# Minibinder mutations against antibiotic biosynthesis monooxygenase

The target was antibiotic biosynthesis monooxygenase from a Nitrospinota bacterium.

Target sequence: MYIVMNRFQVAEGREGEFEEIWRTRDSYLKEVDGFREFNLLRGEGGDFISHTIWESKSAFEGWVGSDAFHKAHSRASETPPDIFAGPAKVSMYDVLMTQTK

Starting binder sequence: NEEKEERRKYFRIFRRWLKEDLGSDDEYLKSPVKQYVYVLSDLIEDFGEEDEEIREILEFLQDTMENNEEFDAKEFKKALLRLIDLAEKKLEKQ

Backbone model:
């Protein structure tokens, strides 16, 4: 399994607006082969992470190269740029171990 | 083979999006564009990383996305299109 995180720094006082944008946006992820799970994470101080879980690295790369990705991010271009306190950062990990209950 | 054909598909789609869908200068600083550059870099790694011009373009794109306060959208788009062209030529030589 493969995890991709998009880390955002949201401007002070704009956190609720950011959350609403994500709550109302269609990501089209349900259409993507090998997509497993999406979580939006809220940390302290305007820290947010878009957390996705994929069956494989190739599944994630298929997503980025898909029309679904394009459709999802056509709507994302409507996010006001001043909502962010800094640039987004992308990080990616192979899952070495999973434990579930 | 199937992997080579998948890479051709990515190059075609990325070129299309660059020509049709990227509009304003701030689009190049957004997470979707960073993901495109990451995927391109990963796809090129096993056949293009040895090419000095490809490495230089990738470094320029990554630096521009992370730290460039005065950024030229036309130059960034031109570099992306050149990267795709170089990568396609390299791929077909395999």
């Amino acid at each position: 399994m493969y995890i991709v995180m998009n880390r955002f720094q949201v401007a002070e006082g704009r956190e609720g607006e950011f959350e609403e944008i994500w709550r109302t946006r269609d990501s089209y992820l349900k259409e993507v082969d090998g997509f497993r799970e999406f979580n939006l994470l809220r940390g302290e101080g305007g820290d947010f992470i878009s957390h996705t879980i994929w069956e494989s690295k190739s599944a994630f790369e298929g997503w980025v190269g898909s029309d679904a990705f394009h459709k999802a991010h056509s709507r994302a271009s409507e996010t006001p740029p001043d909502i962010f306190a800094g640039p987004a950062k992308v990080s990616m990990y192979d899952v070495l171990m999973t434990q579930t209950k | 083979n199937e992997e080579k054909e998948e890479r051709r598909k990515y190059f075609r789609i990325f070129r299309r999006w660059l020509k049709e869908d990227l509009g304003s200068d701030d689009e190049y600083l957004k997470s979707p564009v960073k993901q495109y550059v990451y995927v391109l870099s990963d796809l090129i790694e096993d056949f293009g990383e040895e090419d000095e011009e490809i490495r230089e373009i990738l470094e320029f794109l990554q630096d521009t996305m992370e730290n460039n306060e005065e950024f030229d959208a036309k130059e960034f788009k031109k570099a992306l299109l050149r990267l795709i062209d170089l990568a396609e030529k390299k791929l077909e030589k395999q």

All structures and binding effects described here were computed, not measured.

## The two binder helices

The binder mutation Arg16→Phe reduced predicted binding. Arg16, in helix 1, had formed a salt bridge with target Asp67, which an uncharged ring cannot do. That loss was a plausible cause, but the mutant could not be placed reliably on the target. The starting design remained the incumbent, the best design so far.

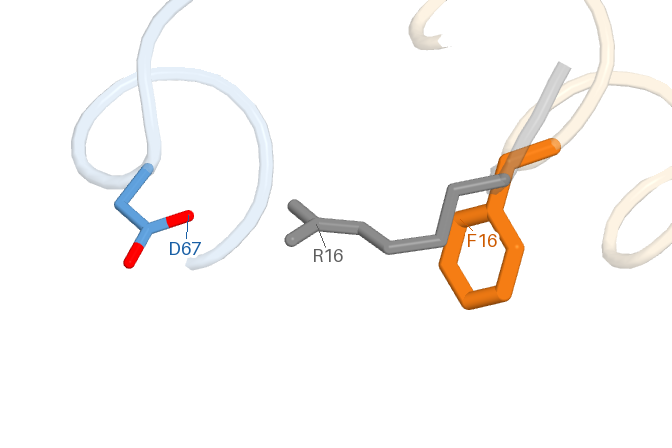
Arg16→Phe beside target Asp67, with the old side chain in gray, the new one in orange and target residues in blue. The close-ups each come from a single predicted structure, whose polar contacts are dashed; the discussion ignores those that don't recur across predictions.

Tyr36→Lys/Val39→Ile made predicted binding much weaker and left the pose uncertain. In helix 2, Tyr36 had rested against target Val64 and Phe69, and Val39 against target Glu61 and Val64. Either a charge on this largely nonpolar patch or extra bulk at position 39 could have been responsible.

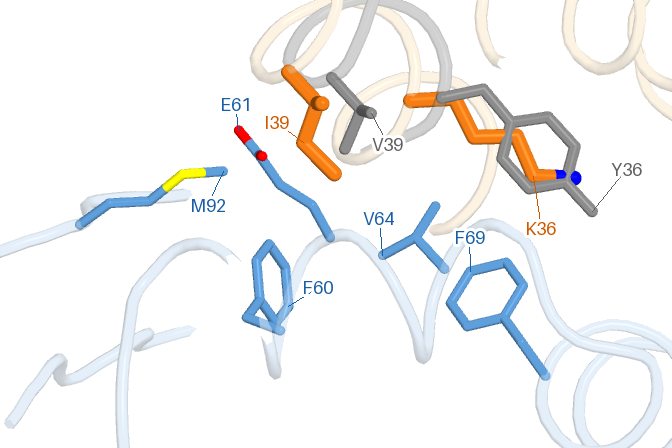
Tyr36→Lys/Val39→Ile with target Phe60, Glu61, Val64, Phe69 and Met92.

## Helix 1 and the binder loops

Ile13→Asn/Asp26→Asn was predicted to bind better and became the incumbent. Ile13 in helix 1 had only grazed target Gly65, whereas Asn13 hydrogen-bonded to its backbone. In the following loop, Asn26 bonded to the backbone of target Thr79 and lay against Pro81, which Asp26 had merely brushed. The pose shifted, adding a hydrogen bond from binder Glu20 to target His70. Both amides suited exposed backbone, but their contributions could not be separated.

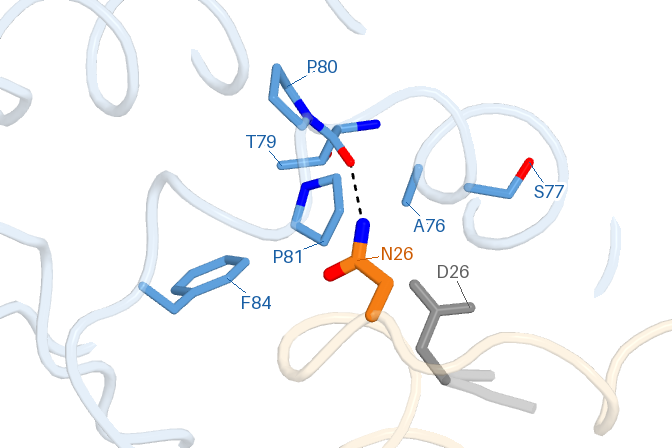
Asp26→Asn with nearby target residues, including Thr79, Pro80 and Pro81.

With Glu27→Ala, predicted binding was essentially unchanged, and the incumbent stayed. The loop glutamate had lain along target Phe84, Gly86 and Pro87, while alanine made no lasting contact. Binder Asn26 also lost its bond to target Thr79, suggesting that these loop contacts were dispensable.

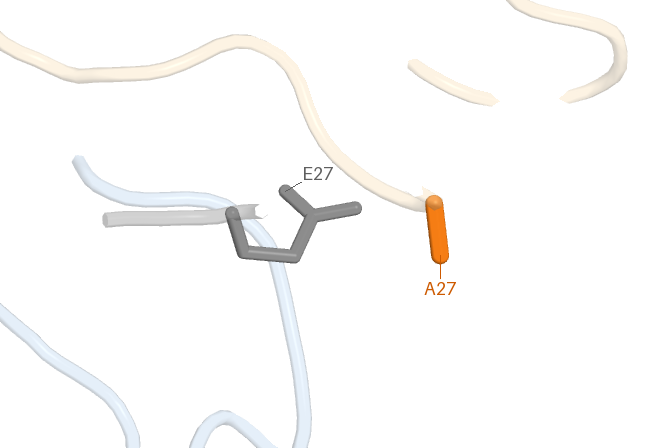
Glu27→Ala, with the old binder superposed on the new pose and no target residue near enough to draw.

Asn68→Asp also left predicted affinity about level and was not kept. Both side chains, in a later binder loop, touched target Pro87. Their shapes are similar, and proline offers no charge to attract or repel an aspartate.

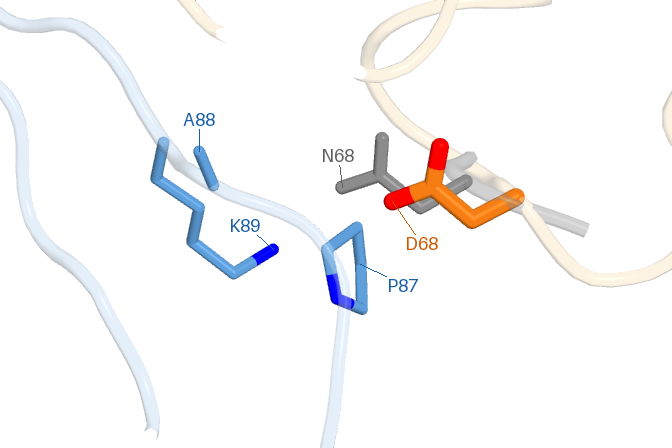
Asn68→Asp beside target Pro87, Ala88 and Lys89.

## The 26–29 loop and its flanking helices

For Glu27→Ser/Asp42→Tyr, predicted affinity decreased sharply and no dependable pose emerged. Asp42 in helix 2 had formed a salt bridge with target Lys57, despite the like charge of target Glu61 nearby. Since position 27 had already tolerated alanine, trading this acid for a bulky neutral ring was the likelier cause.

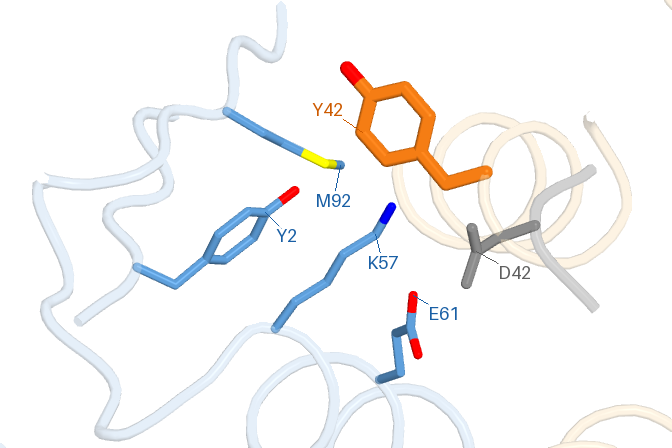
Asp42→Tyr with target Tyr2, Lys57, Glu61 and Met92.

Tyr28→Ala/Tyr38→His was predicted to bind about as well as the incumbent, which was retained. Shortening loop residue Tyr28 removed its contacts with target Phe8, Trp22, Ala76 and Phe84. In helix 2, His38 kept the tyrosine's contact with target Met92 but lost Val90. The pose moved and binder Asp21 engaged target Arg75, which may have offset the losses.

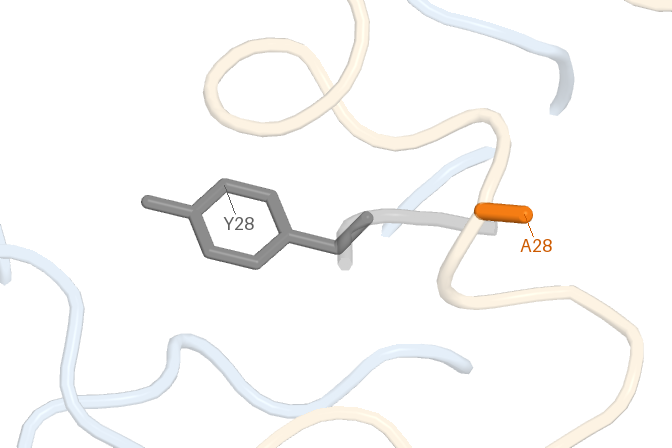
Tyr28→Ala, with the old binder superposed on the new pose and no target residue within drawing range.

The modelled interaction got weaker with Asn13→Glu/Trp17→Ser. Glu13 lost the hydrogen bond to the backbone of target Gly65 and brought a negative charge close to target Asp67. Ser17 kept the tryptophan's hydrogen bond to target His70 but no longer covered Val64, Gly65 and Ser66. Repulsion, lost packing or both could have accounted for the result.

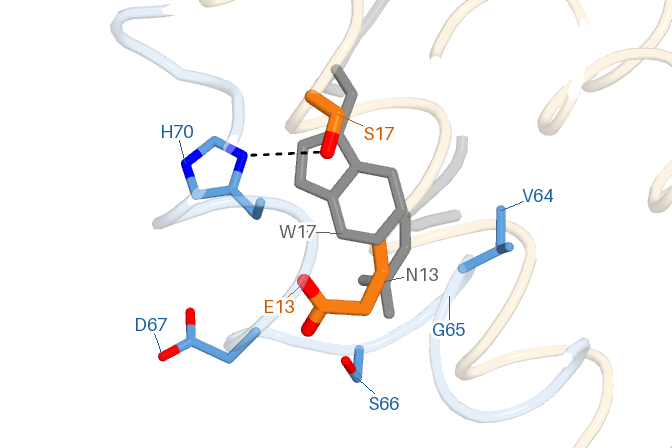
Asn13→Glu/Trp17→Ser with target Val64, Gly65, Ser66, Asp67 and His70.

Gln35→Arg made no appreciable difference to predicted binding and was set aside. Gln35 in helix 2 had hydrogen-bonded to target Asn6 while nestling among Phe60, Val64, Phe69 and Val90. In a shifted pose, arginine kept most of that packing and bonded to target His73 instead. A long side chain with a polar tip apparently served in either form.

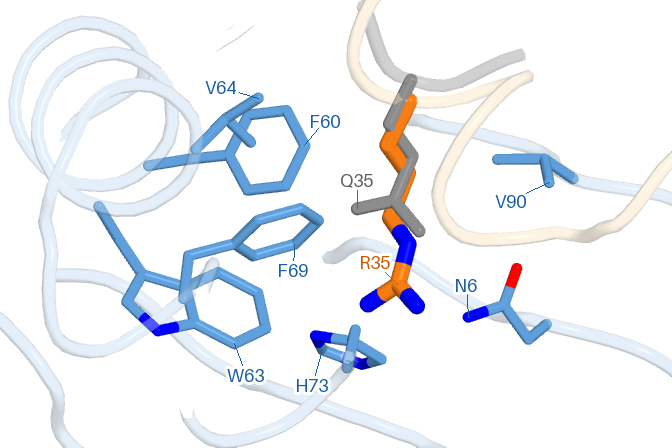
Gln35→Arg with target Asn6, Phe60, Val64, Phe69, His73 and Val90.

Predicted binding held steady with Leu29→Met, so the incumbent stood. The loop leucine had leaned on target Ala76, whereas methionine only skimmed Pro87 and Ala88. Helix 1 exchanged some contacts for others, with no evident net benefit.

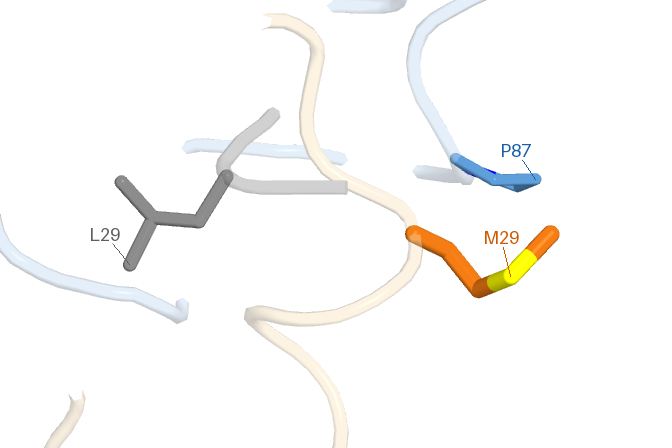
Leu29→Met near target Pro87, with the old binder superposed on the new pose.

## The faces against target Val64 and His73

Val39→Asp greatly reduced predicted binding, and the mutant had no trustworthy pose. Valine had sat against target Glu61 and Val64. An aspartate there would put a negative charge beside another acid and against a nonpolar side chain, probably paying for both repulsion and lost hydration.

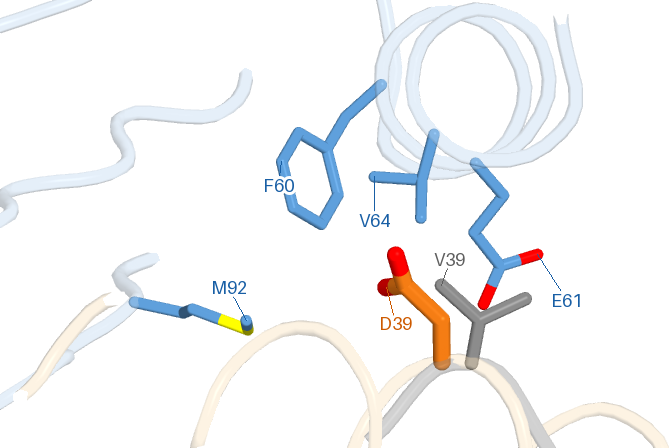
Val39→Asp superposed on the earlier design's pose, with target Phe60, Glu61, Val64 and Met92.

Asp21→Gln increased predicted affinity and was carried forward. Asp21 in helix 1 had no persistent target contact in the incumbent, and glutamine only just reached target His73 and Ser77. The pose shifted, however: binder Asn13 gained hydrogen bonds to target Asp67 and the Ser66 backbone, and binder Arg16 settled against target His70. Binder Tyr10 and Phe14 lost contacts. The benefit may have come from this reseating of the helix.

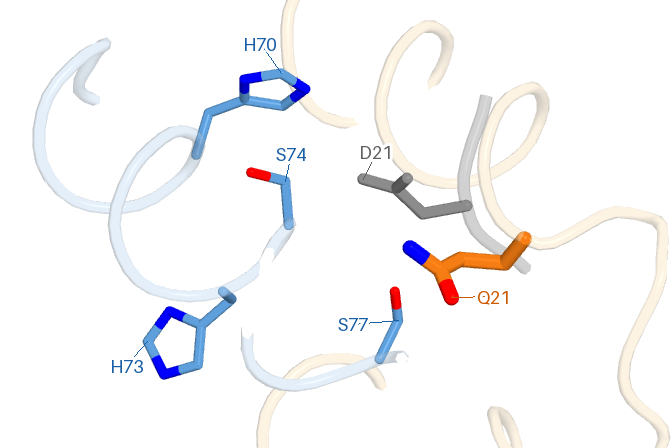
Asp21→Gln with target His70, His73, Ser74 and Ser77.

Predicted binding was stronger with Trp17→Phe/Glu27→Gln, the next incumbent. By then Trp17 had only light contact with target His70 and His73, and the smaller phenyl ring sat firmly against His73. Gln27 had no stable partner, but its neighbour Tyr28 gained packing against target Phe84 and Ala85 and a hydrogen bond to the Ala85 backbone. Either mutation might have driven the improvement.

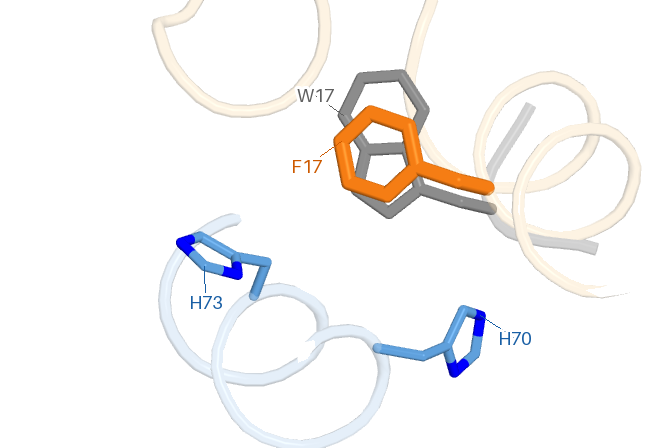
Trp17→Phe beside target His70 and His73.

## Position 10 and the length of helix 2

Tyr10→Ile/Asp42→Ser was predicted to bind far worse. Ile10 in helix 1 touched target Gly65, as tyrosine had. Ser42 hydrogen-bonded to target Lys57 and Glu61 but gave up the salt bridge, and binder Asn13 lost its bond to target Ser66. Neutral hydrogen bonds may have been a poor substitute for the charge pair, though the mutations were confounded.

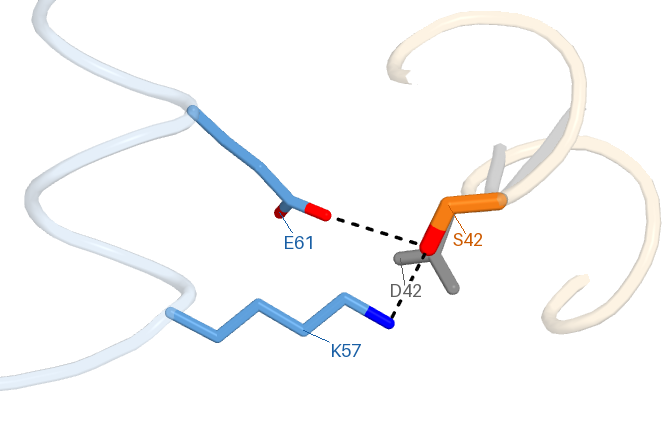
Asp42→Ser with target Lys57 and Glu61.

Tyr10→Ile/Lys78→Glu lowered predicted affinity. Ile10 again met target Gly65, and position 78 in helix 4 had no consistent target contact before or after. Binder Tyr28 lost its hold on target Phe84 and Ala85, which the local contacts did not explain. The milder decline suggested that Ser42 had contributed to the preceding mutant's larger one.

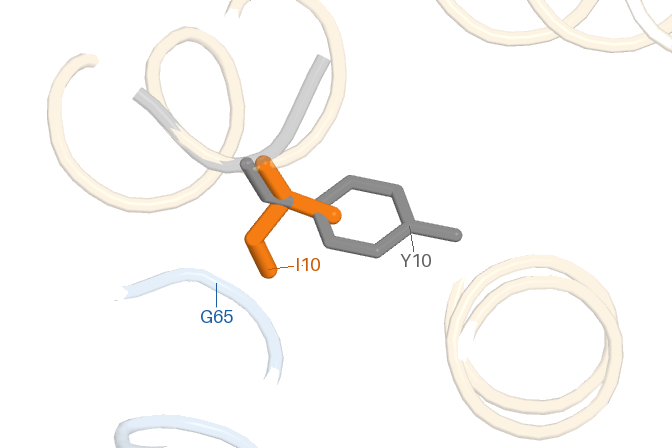
Tyr10→Ile beside target Gly65.

With Tyr10→Ile/Lys34→Met, predicted binding was weaker. Lys34 in helix 2 had hydrogen-bonded to the backbone of target Ala88. Methionine lay along target Ala88, Lys89 and Val90 but could not donate that bond, and binder Tyr28 again lost contacts. Ile10 was common to these mutants and therefore suspect, although it was never tested alone.

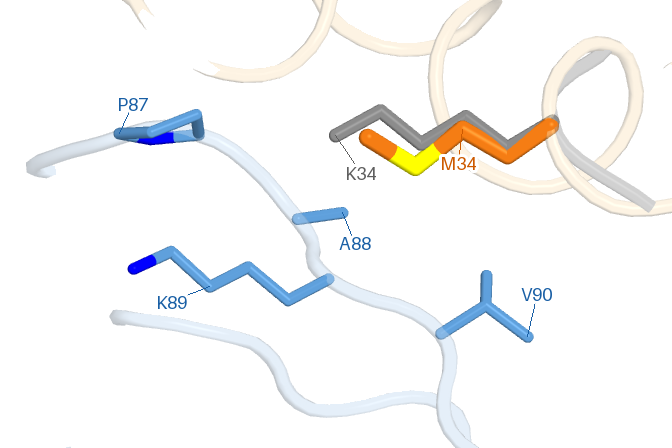
Lys34→Met with target Pro87, Ala88, Lys89 and Val90.

Gln35→Leu/Asp42→Leu weakened the modelled interaction greatly. Leu35 contacted target Trp63, Phe69 and Val90 but lost the hydrogen bond to Asn6. Leu42 touched target Lys57 without pairing with its charge. New packing elsewhere evidently did not compensate, and the result fitted the earlier losses in mutants lacking Asp42.

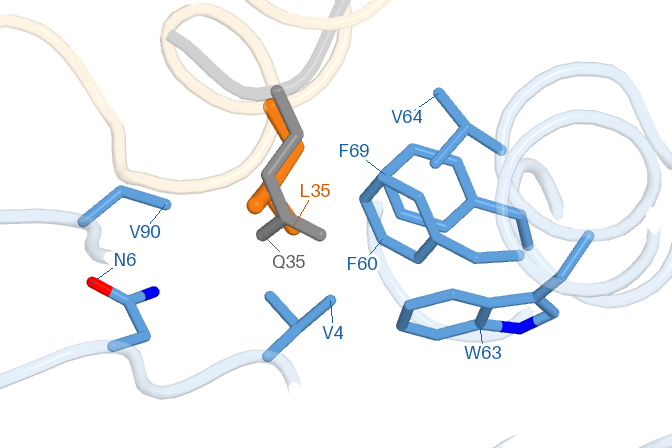
Gln35→Leu with nearby target residues, including Asn6, Trp63, Phe69 and Val90.

Ser31→Val/Pro32→Leu left predicted binding about the same and was not adopted. At the start of helix 2, Val31 exchanged the serine's hydrogen bond to target Asn6 for packing against Asn6, Phe8 and Val90. Leu32 covered target Phe69 and His73, as proline had. Binder Tyr28 lost some contacts while Gln21 and Asn26 gained others, apparently an even trade.

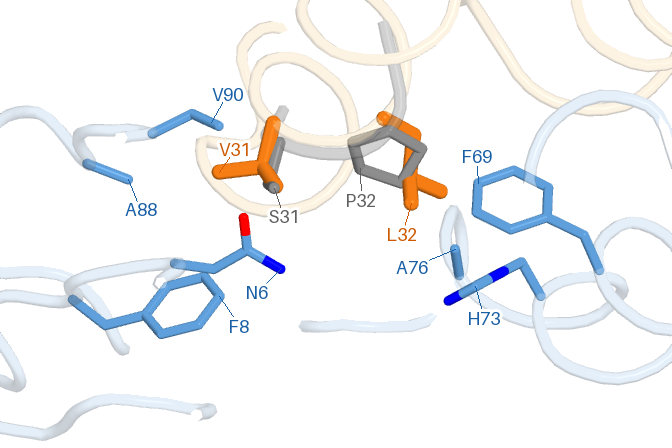
Ser31→Val/Pro32→Leu with nearby target residues, including Asn6, Phe8, Phe69, His73 and Val90.

## What the target wants from a binder

The best design carried Ile13→Asn/Trp17→Phe/Asp21→Gln/Asp26→Asn/Glu27→Gln. It was predicted to bind far better than the starting design, with a confidently modelled interface.

Final binder sequence: NEEKEERRKYFRNFRRFLKEQLGSDNQYLKSPVKQYVYVLSDLIEDFGEEDEEIREILEFLQDTMENNEEFDAKEFKKALLRLIDLAEKKLEKQ

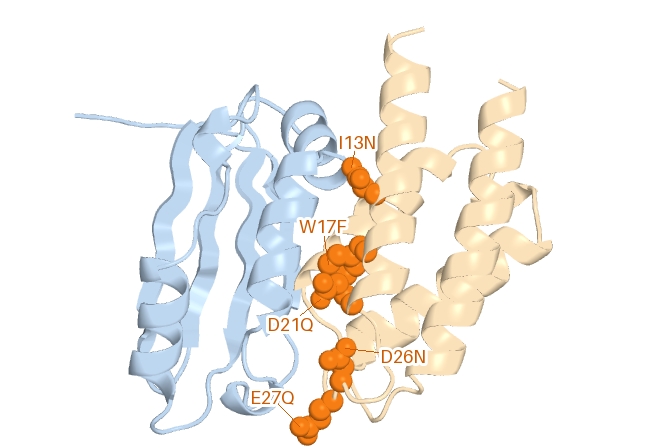
The final complex, with the target in pale blue, the binder in pale orange and the side chains that differ from the start as orange spheres.

The predictions favored keeping the core of binder helix 2: a small nonpolar residue at 39 against target Val64, an aromatic at 36 over target Val64 and Phe69, and an acid at 42 paired with target Lys57. Position 35 accepted a long, polar-tipped side chain. Only the evidence for position 39 came from a single mutation that reduced predicted binding; the cases for 36 and 42 rested on double mutants.

In helix 1, the favored combination was Asn13 bonding to target Gly65, Ser66 and Asp67, Arg16 near target His70, Phe17 against target His73, and a neutral Gln21. Keeping binder Tyr10 and Lys34 looked prudent. Binder positions 27–29, 31, 32, 38 and 68 tolerated substitution in the backgrounds tested.

The predictions argued against an acid at binder position 39 and phenylalanine at 16. With less certainty, they also disfavored removing the charge at 42, lysine at 36, isoleucine at 10, and an acid at 13 facing target Asp67.